# Reading a minibinder's interface with plasmid maintenance system killer

An aspartate juts from a helix of the Bacteroidota plasmid maintenance system killer protein, with basic side chains to one side and an alanine to the other. This protein is the target of a 93-residue minibinder.

Target sequence: MIVSIRHKALLAFYRDGNGARLPAPYLKKINRILDQLDAATDVDDIVQMSSGVHKLSGELADFWSIKVSPNFRIIFRFEDGDIHDVDYLDYH

Starting binder: QKLLNRLARRFKRRAKKRFQFPGGKRFVYPPAATGKTLSELAASDKLSEEDWDAIDAAFDVLFEELDAKGIDALTLTKEELEKYLQEAWKAVQ

The predicted pose of the binder on its target:
Amino acid sequence: MIVSIRHKALLAFYRDGNGARLPAPYLKKINRILDQLDAATDVDDIVQMSSGVHKLSGELADFWSIKVSPNFRIIFRFEDGDIHDVDYLDYH
Amino acid sequence: QKLLNRLARRFKRRAKKRFQFPGGKRFVYPPAATGKTLSELAASDKLSEEDWDAIDAAFDVLFEELDAKGIDALTLTKEELEKYLQEAWKAVQ
Repeated sequence: MIVSIRHKALLAFYRDGNGARLPAPYLKKINRILDQLDAATDVDDIVQMSSGVHKLSGELADFWSIKVSPNFRIIFRFEDGDIHDVDYLDYH
Repeated sequence: QKLLNRLARRFKRRAKKRFQFPGGKRFVYPPAATGKTLSELAASDKLSEEDWDAIDAAFDVLFEELDAKGIDALTLTKEELEKYLQEAWKAVQ
């Protein structure tokens, strides 16, 4: 399950349904990703979420990335069955 | 059977989130049709985004029905979930 969200706009959307600070055309996809992450229990659950899922390298080596839009992605750490440090950032 | 286990976990997490944050406005998935049966989805190796949209829309129909009946969604067995989900699936197709 999701145990921490770093991005304040994502947290407001996850907790309160407040998507005012997120891109309106992508609110359905963002909510689906959050619900999928919340239900995930193993790596197979993560890799089956979409074709845009991949693990990051370098400074973010412990993080996974899921594409939301051409320019934006959700990243997170998966550790011991839980989702940590969920963030929403620019994808280039 | 693998799909039912995945759906039950997702449904229970969504139900738990609704309970944990009762005062917030929740995102409601709009109705989405795929033209597939739940059996056809169970045979798939990987569900598409459209498949998950339809599943989530069916879950939202089910949550509303359970609320109207005063049934706690957290108390459903997998068998009860499967039965209710078949009916809710038809409603969103």

All structures and binding effects described here are computed, not measured.

The aspartate is target D35. The binder's first helix lies across it, a loop reaches target K28 and N31, and the third helix faces target K29 and R32. Edits always refer to binder residues, and each candidate is compared with the parent sequence, the best design up to that point.

## The charged surface around target D35 and R32

Binder R14, in the first helix, rests against target D35 and forms a salt bridge with it. Does R14→N bring about stronger predicted binding than that of the parent sequence?

Prediction: No, binding about matches the parent, which is kept. The asparagine only grazes target D35. Binder R6 and R9 gain contacts with target D45 and A39, which may offset the lost bridge.

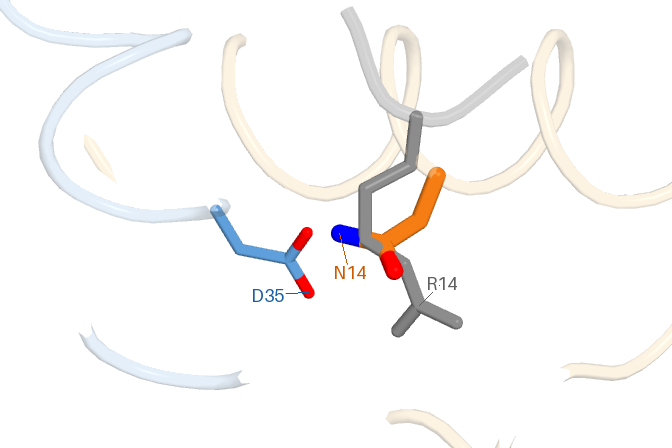
R14→N beside target D35, with the old side chain in gray, the new one in orange and the target in blue. Dashes in these pictures mark polar contacts in a single prediction; only those that persist from model to model count as bonds in the text.

Binder E49, in the third helix, forms salt bridges with target K29 and R32. Is modelled binding impaired by E49→Q?

Prediction: Yes, severely impaired. No reliable bound arrangement emerges. Glutamine has nearly the shape of glutamate, so the missing negative charge is the likely cause.

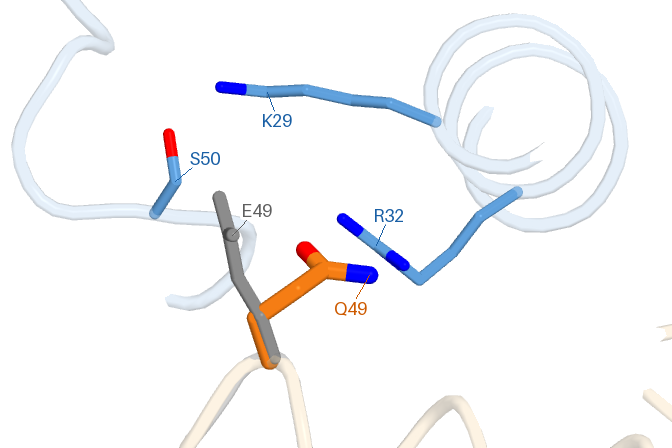
E49→Q overlaid on the parent's pose, with target K29, R32 and S50.

Binder R14 pairs with target D35, while binder D56 brings a like charge near that aspartate. Is R14→S with D56→E positive, negative or null for computed affinity?

Prediction: Negative, most likely. The candidate cannot be placed on the target with confidence. Removing a positive charge while lengthening a nearby acid may increase repulsion, though neither edit is tested alone.

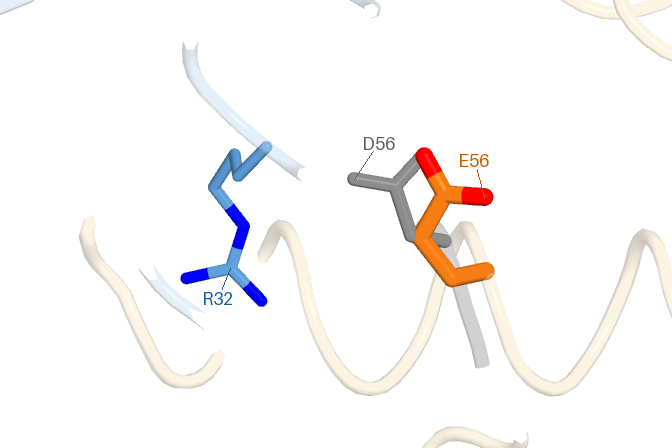
D56→E near target R32.

## The binder's loops and their neighbors

Binder K46, in a loop, lies against target Q48 and S50 and hydrogen-bonds to the latter's backbone. Binder W52, in the third helix, just brushes target R32 and Q36. Would K46→S with W52→S make a stronger or a weaker candidate?

Prediction: Much weaker, it seems. Its position on the target is uncertain. Serine may be too short to keep the lysine's contacts, or the tryptophan may support the binder's own fold.

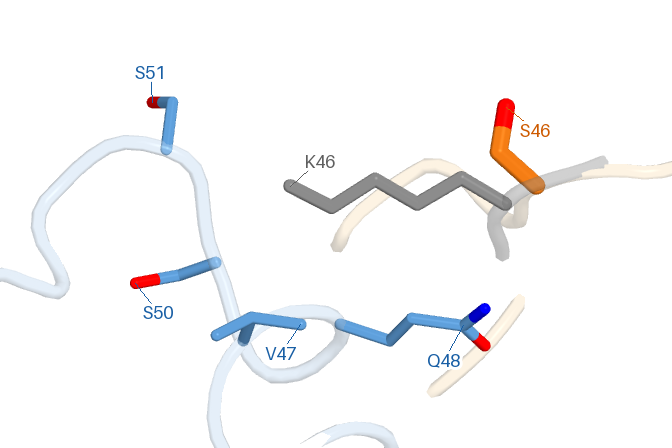
K46→S overlaid on the parent's pose, with target V47, Q48, S50 and S51.

Binder loop residue Y29 nestles against target K28, N31 and R32, with hydrogen bonds to target N31, D35 and the nearby backbone. Might Y29→Q make this a weaker binder?

Prediction: Yes, a far weaker binder. There is no dependable pose to inspect. Glutamine can form hydrogen bonds, but it probably cannot replace the reach and broad surface of the ring.

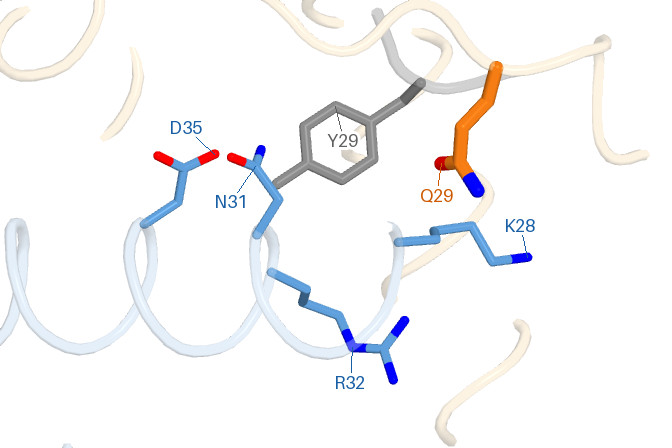
Y29→Q overlaid on the parent's pose, with target K28, N31, R32 and D35.

## Along the first helix

Binder K17 leans on target Y14 and hydrogen-bonds to its backbone. Does K17→R improve predicted binding?

Prediction: Yes, and the edit joins the parent sequence. Arginine keeps both contacts, adding a hydrogen bond to target N31 and a salt bridge with target D35. Its branched, charged tip can probably serve more partners at once than lysine's single amine.

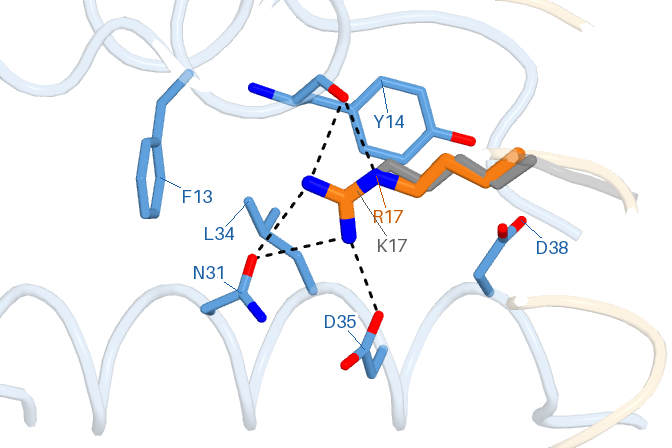
K17→R among target F13, Y14, N31 and D35.

Binder R6 now forms a salt bridge with target D45 and a hydrogen bond with target Q48. In the loop, binder F27 touches target F13, L27, K28 and N31. Does R6→F with F27→I bring about stronger binding than that of the parent sequence?

Prediction: Yes, much stronger binding is expected, and both edits carry forward. F6 spreads over target Q36, A39, D45, Q48 and M49, while I27 keeps the old contacts except target L27. Binder K2 also gains salt bridges with target D42 and D44. Covering a partly nonpolar patch with a ring plausibly helps, but the contributions of the two edits cannot be separated.

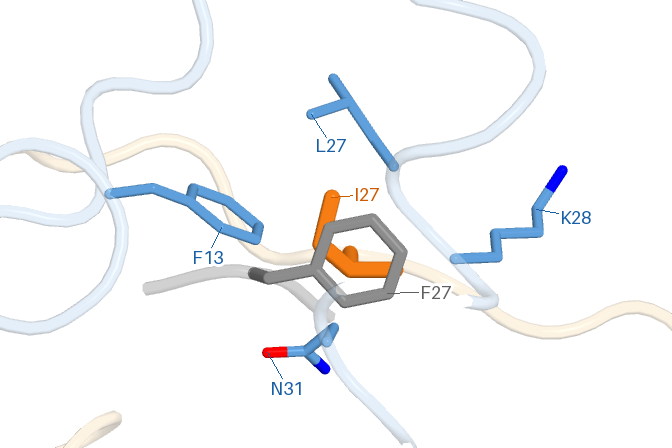
F27→I beside target F13, L27, K28 and N31.

Binder R10 lies across target D35, Q36 and A39, forming a salt bridge with the aspartate. Is modelled binding impaired by R10→I?

Prediction: Not at all; it is enhanced, and I10 enters the parent sequence. Isoleucine touches the same residues without the bridge. With binder R14 and R17 already paired with target D35, a compact nonpolar group may be worth more here than another charge.

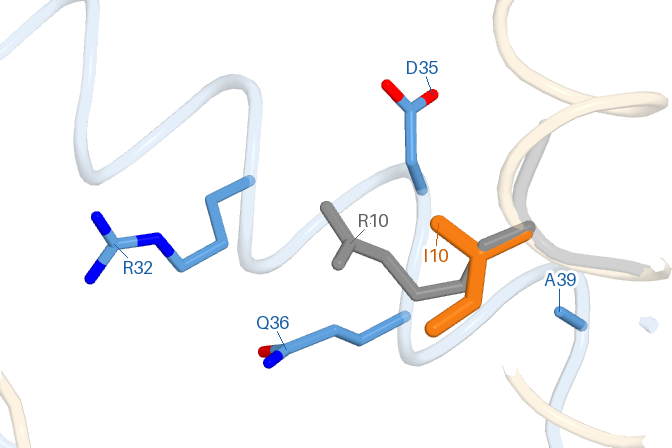
R10→I facing target R32, D35, Q36 and A39.

Binder R18 has no lasting contact with the target. Is R18→Y positive, negative or null for computed affinity?

Prediction: Positive, most likely, so the parent sequence takes on Y18. The tyrosine hydrogen-bonds to target N31, and binder R17 and P22 settle against target D35 and D16, respectively. The gain may come from bringing an idle position into the interface.

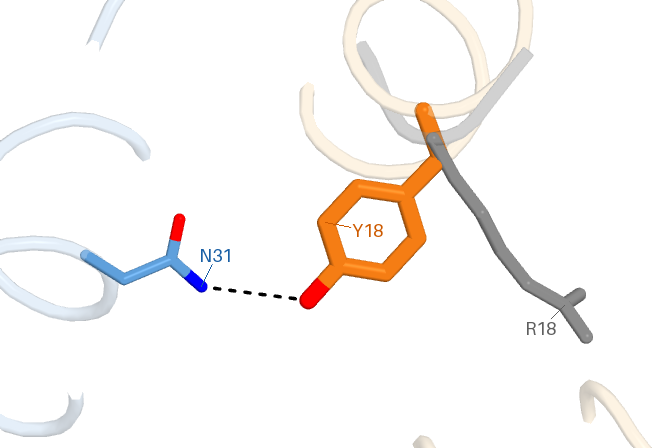
R18→Y beside target N31.

## The center of the site and its rim

Binder R14 still bridges to target D35, while binder D45, in a loop, only skims target Q48. Would R14→V with D45→K make a stronger or a weaker candidate?

Prediction: Far weaker, it seems. Valine touches target D35 without balancing its charge, and K45 stays peripheral. Binder R17 fits less closely against that aspartate, and binder Y18 loses its bond to target N31. The contacts point toward position 14, although a paired change cannot prove it.

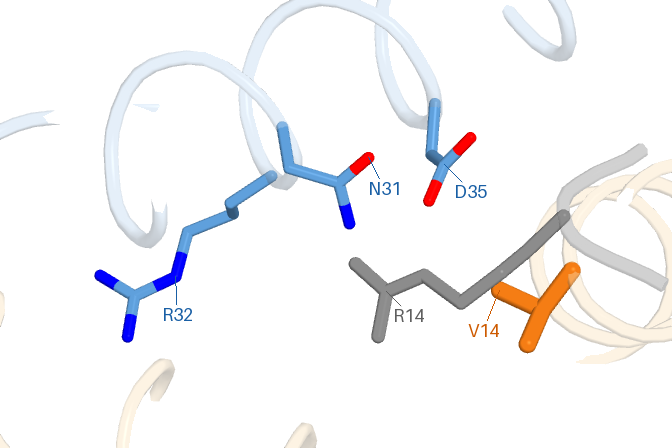
R14→V near target N31, R32 and D35.

Histidine offers a polar ring in place of the arginine that pairs with target D35. Might R14→H alone make this a weaker binder?

Prediction: Yes, a much weaker binder. Histidine, usually uncharged, makes a hydrogen bond to target D35 in place of the salt bridge, and the same R17 and Y18 contacts vanish. Since the starting binder tolerates asparagine here, the need for arginine may depend on the neighbors that have since changed, including the loss of binder R10's charge.

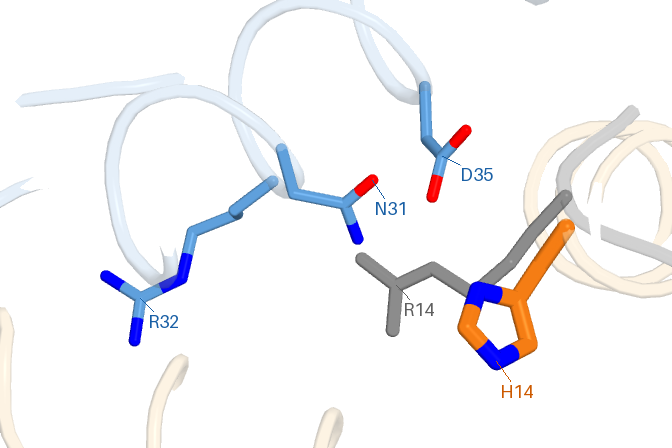
R14→H near target N31, R32 and D35.

Binder R13 contacts target M1 and A39 and forms a salt bridge with target D38. Binder L47, in a loop, scarcely reaches target Q48 and S50. Does R13→V with L47→Y improve predicted binding?

Prediction: No, it is roughly neutral, and the parent sequence stands. V13 sits against target D35, D38 and A39, and Y47 against target Q48. Either the bridge is dispensable or the new packing makes up for it.

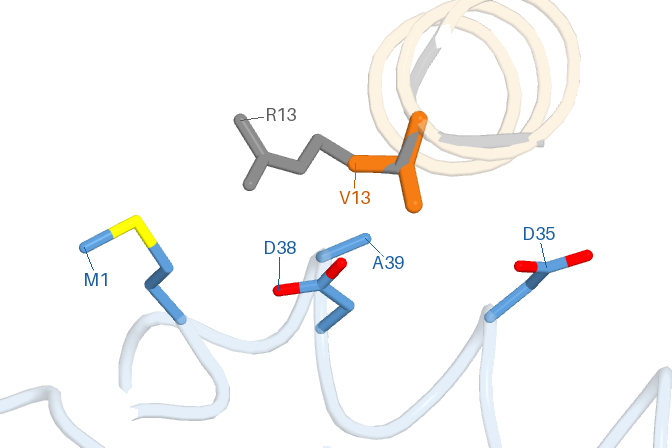
R13→V with target M1, D35, D38 and A39.

Binder Y29 now rests on target K28 and hydrogen-bonds to target N31 and to the backbone of target K28 and R32. Does Y29→T bring about stronger binding than that of the parent sequence?

Prediction: No, binding is expected to weaken. Threonine still touches target K28, but the hydrogen bonds are gone and binder I27 loses contact with that lysine. As with glutamine, a smaller polar side chain seems unable to stand in for tyrosine.

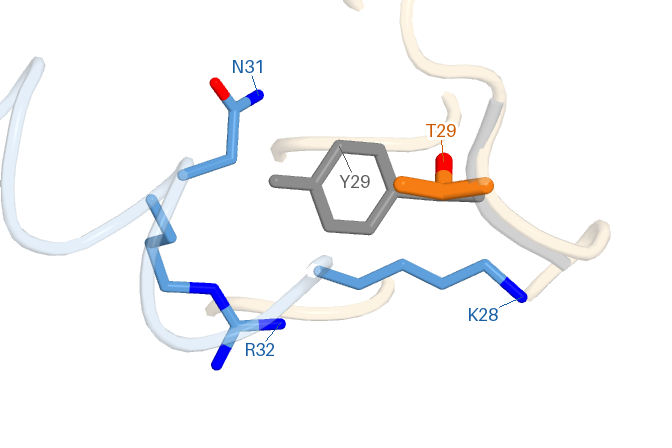
Y29→T beside target K28, N31 and R32.

Binder I10 fits against target D35, Q36 and A39. Is modelled binding impaired by I10→F?

Prediction: Yes, impaired. Phenylalanine meets the same residues, but binder R13, R17 and Y18 each give up a contact. The larger ring may nudge the helix out of its close fit.

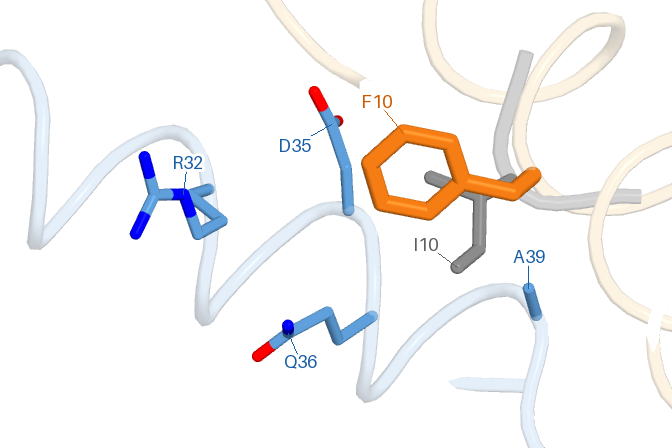
I10→F facing target R32, D35, Q36 and A39.

Binder R14 pairs with target D35, and binder E49 with target K29. Is R14→E with E49→D positive, negative or null for computed affinity?

Prediction: Strongly negative, most likely. D49 keeps its salt bridge and adds a hydrogen bond to target S50, whereas E14 presses a negative charge against target D35. Binder R17, Y18 and Y29 also lose contacts. Repulsion is the likelier explanation, though the edits are not tested separately.

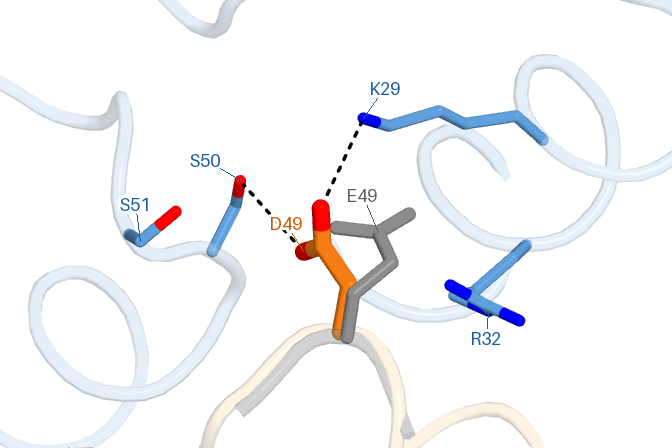
E49→D with target K29, R32, S50 and S51.

Isoleucine puts a purely nonpolar group where binder R14 both touches target D35 and balances its charge. Would R14→I make a stronger or a weaker candidate?

Prediction: Much weaker, it seems. Isoleucine keeps the contact but not the salt bridge. Once more, binder R17 loosens against target D35 and binder Y18 lets go of target N31. In this parent, packing alone apparently cannot replace the arginine.

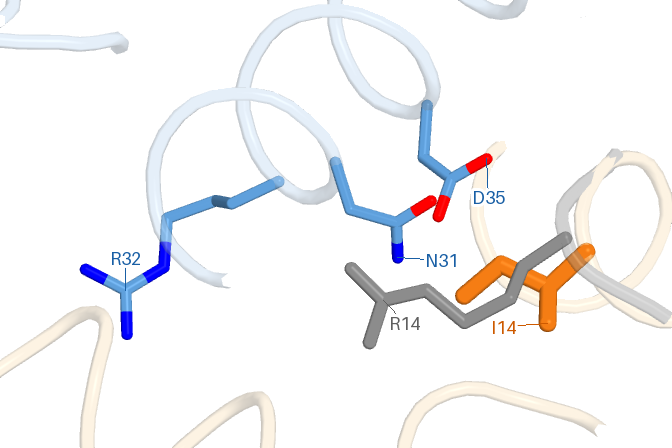
R14→I near target N31, R32 and D35.

## The interface as a whole

The top-ranked candidate carries R6→F, R10→I, K17→R, R18→Y and F27→I. It is predicted to bind far better than the starting binder, and its interface is modelled with confidence.

Its sequence: QKLLNFLARIFKRRAKRYFQFPGGKRIVYPPAATGKTLSELAASDKLSEEDWDAIDAAFDVLFEELDAKGIDALTLTKEELEKYLQEAWKAVQ

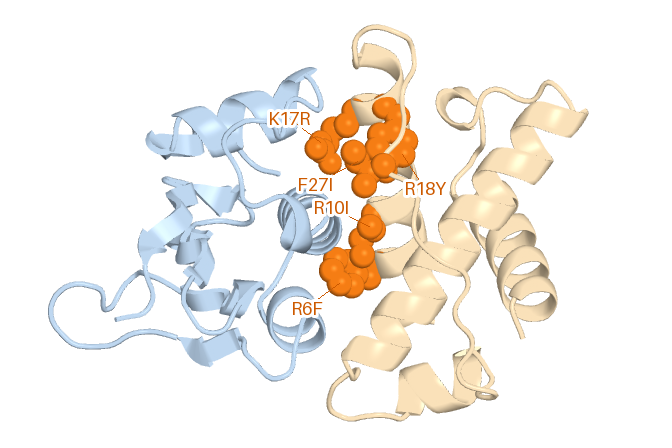
The whole complex, with the target in pale blue, the binder in pale orange and side chains that differ from the start as orange spheres.

The predictions favor a binder that meets target D35 with arginines at positions 14 and 17, and target N31 with tyrosines at 18 and 29. Near target A39 they favor isoleucine at binder position 10 over either arginine or a bulky ring, along with phenylalanine at 6, which is assessed only together with isoleucine at 27. On the third helix, the preferred design sets acids at 49, 53 and 56 opposite target K29 and R32, with the clearest evidence for the charge at 49.

Binder positions 13 and 47 appear more forgiving, at least when changed together. The predictions argue against neutralizing position 49, shrinking 29, or cutting both 46 and 52 down to serine. Once the other favored residues are in place, they also argue against trading the arginine at 14 for histidine, a nonpolar side chain or, probably, an acid.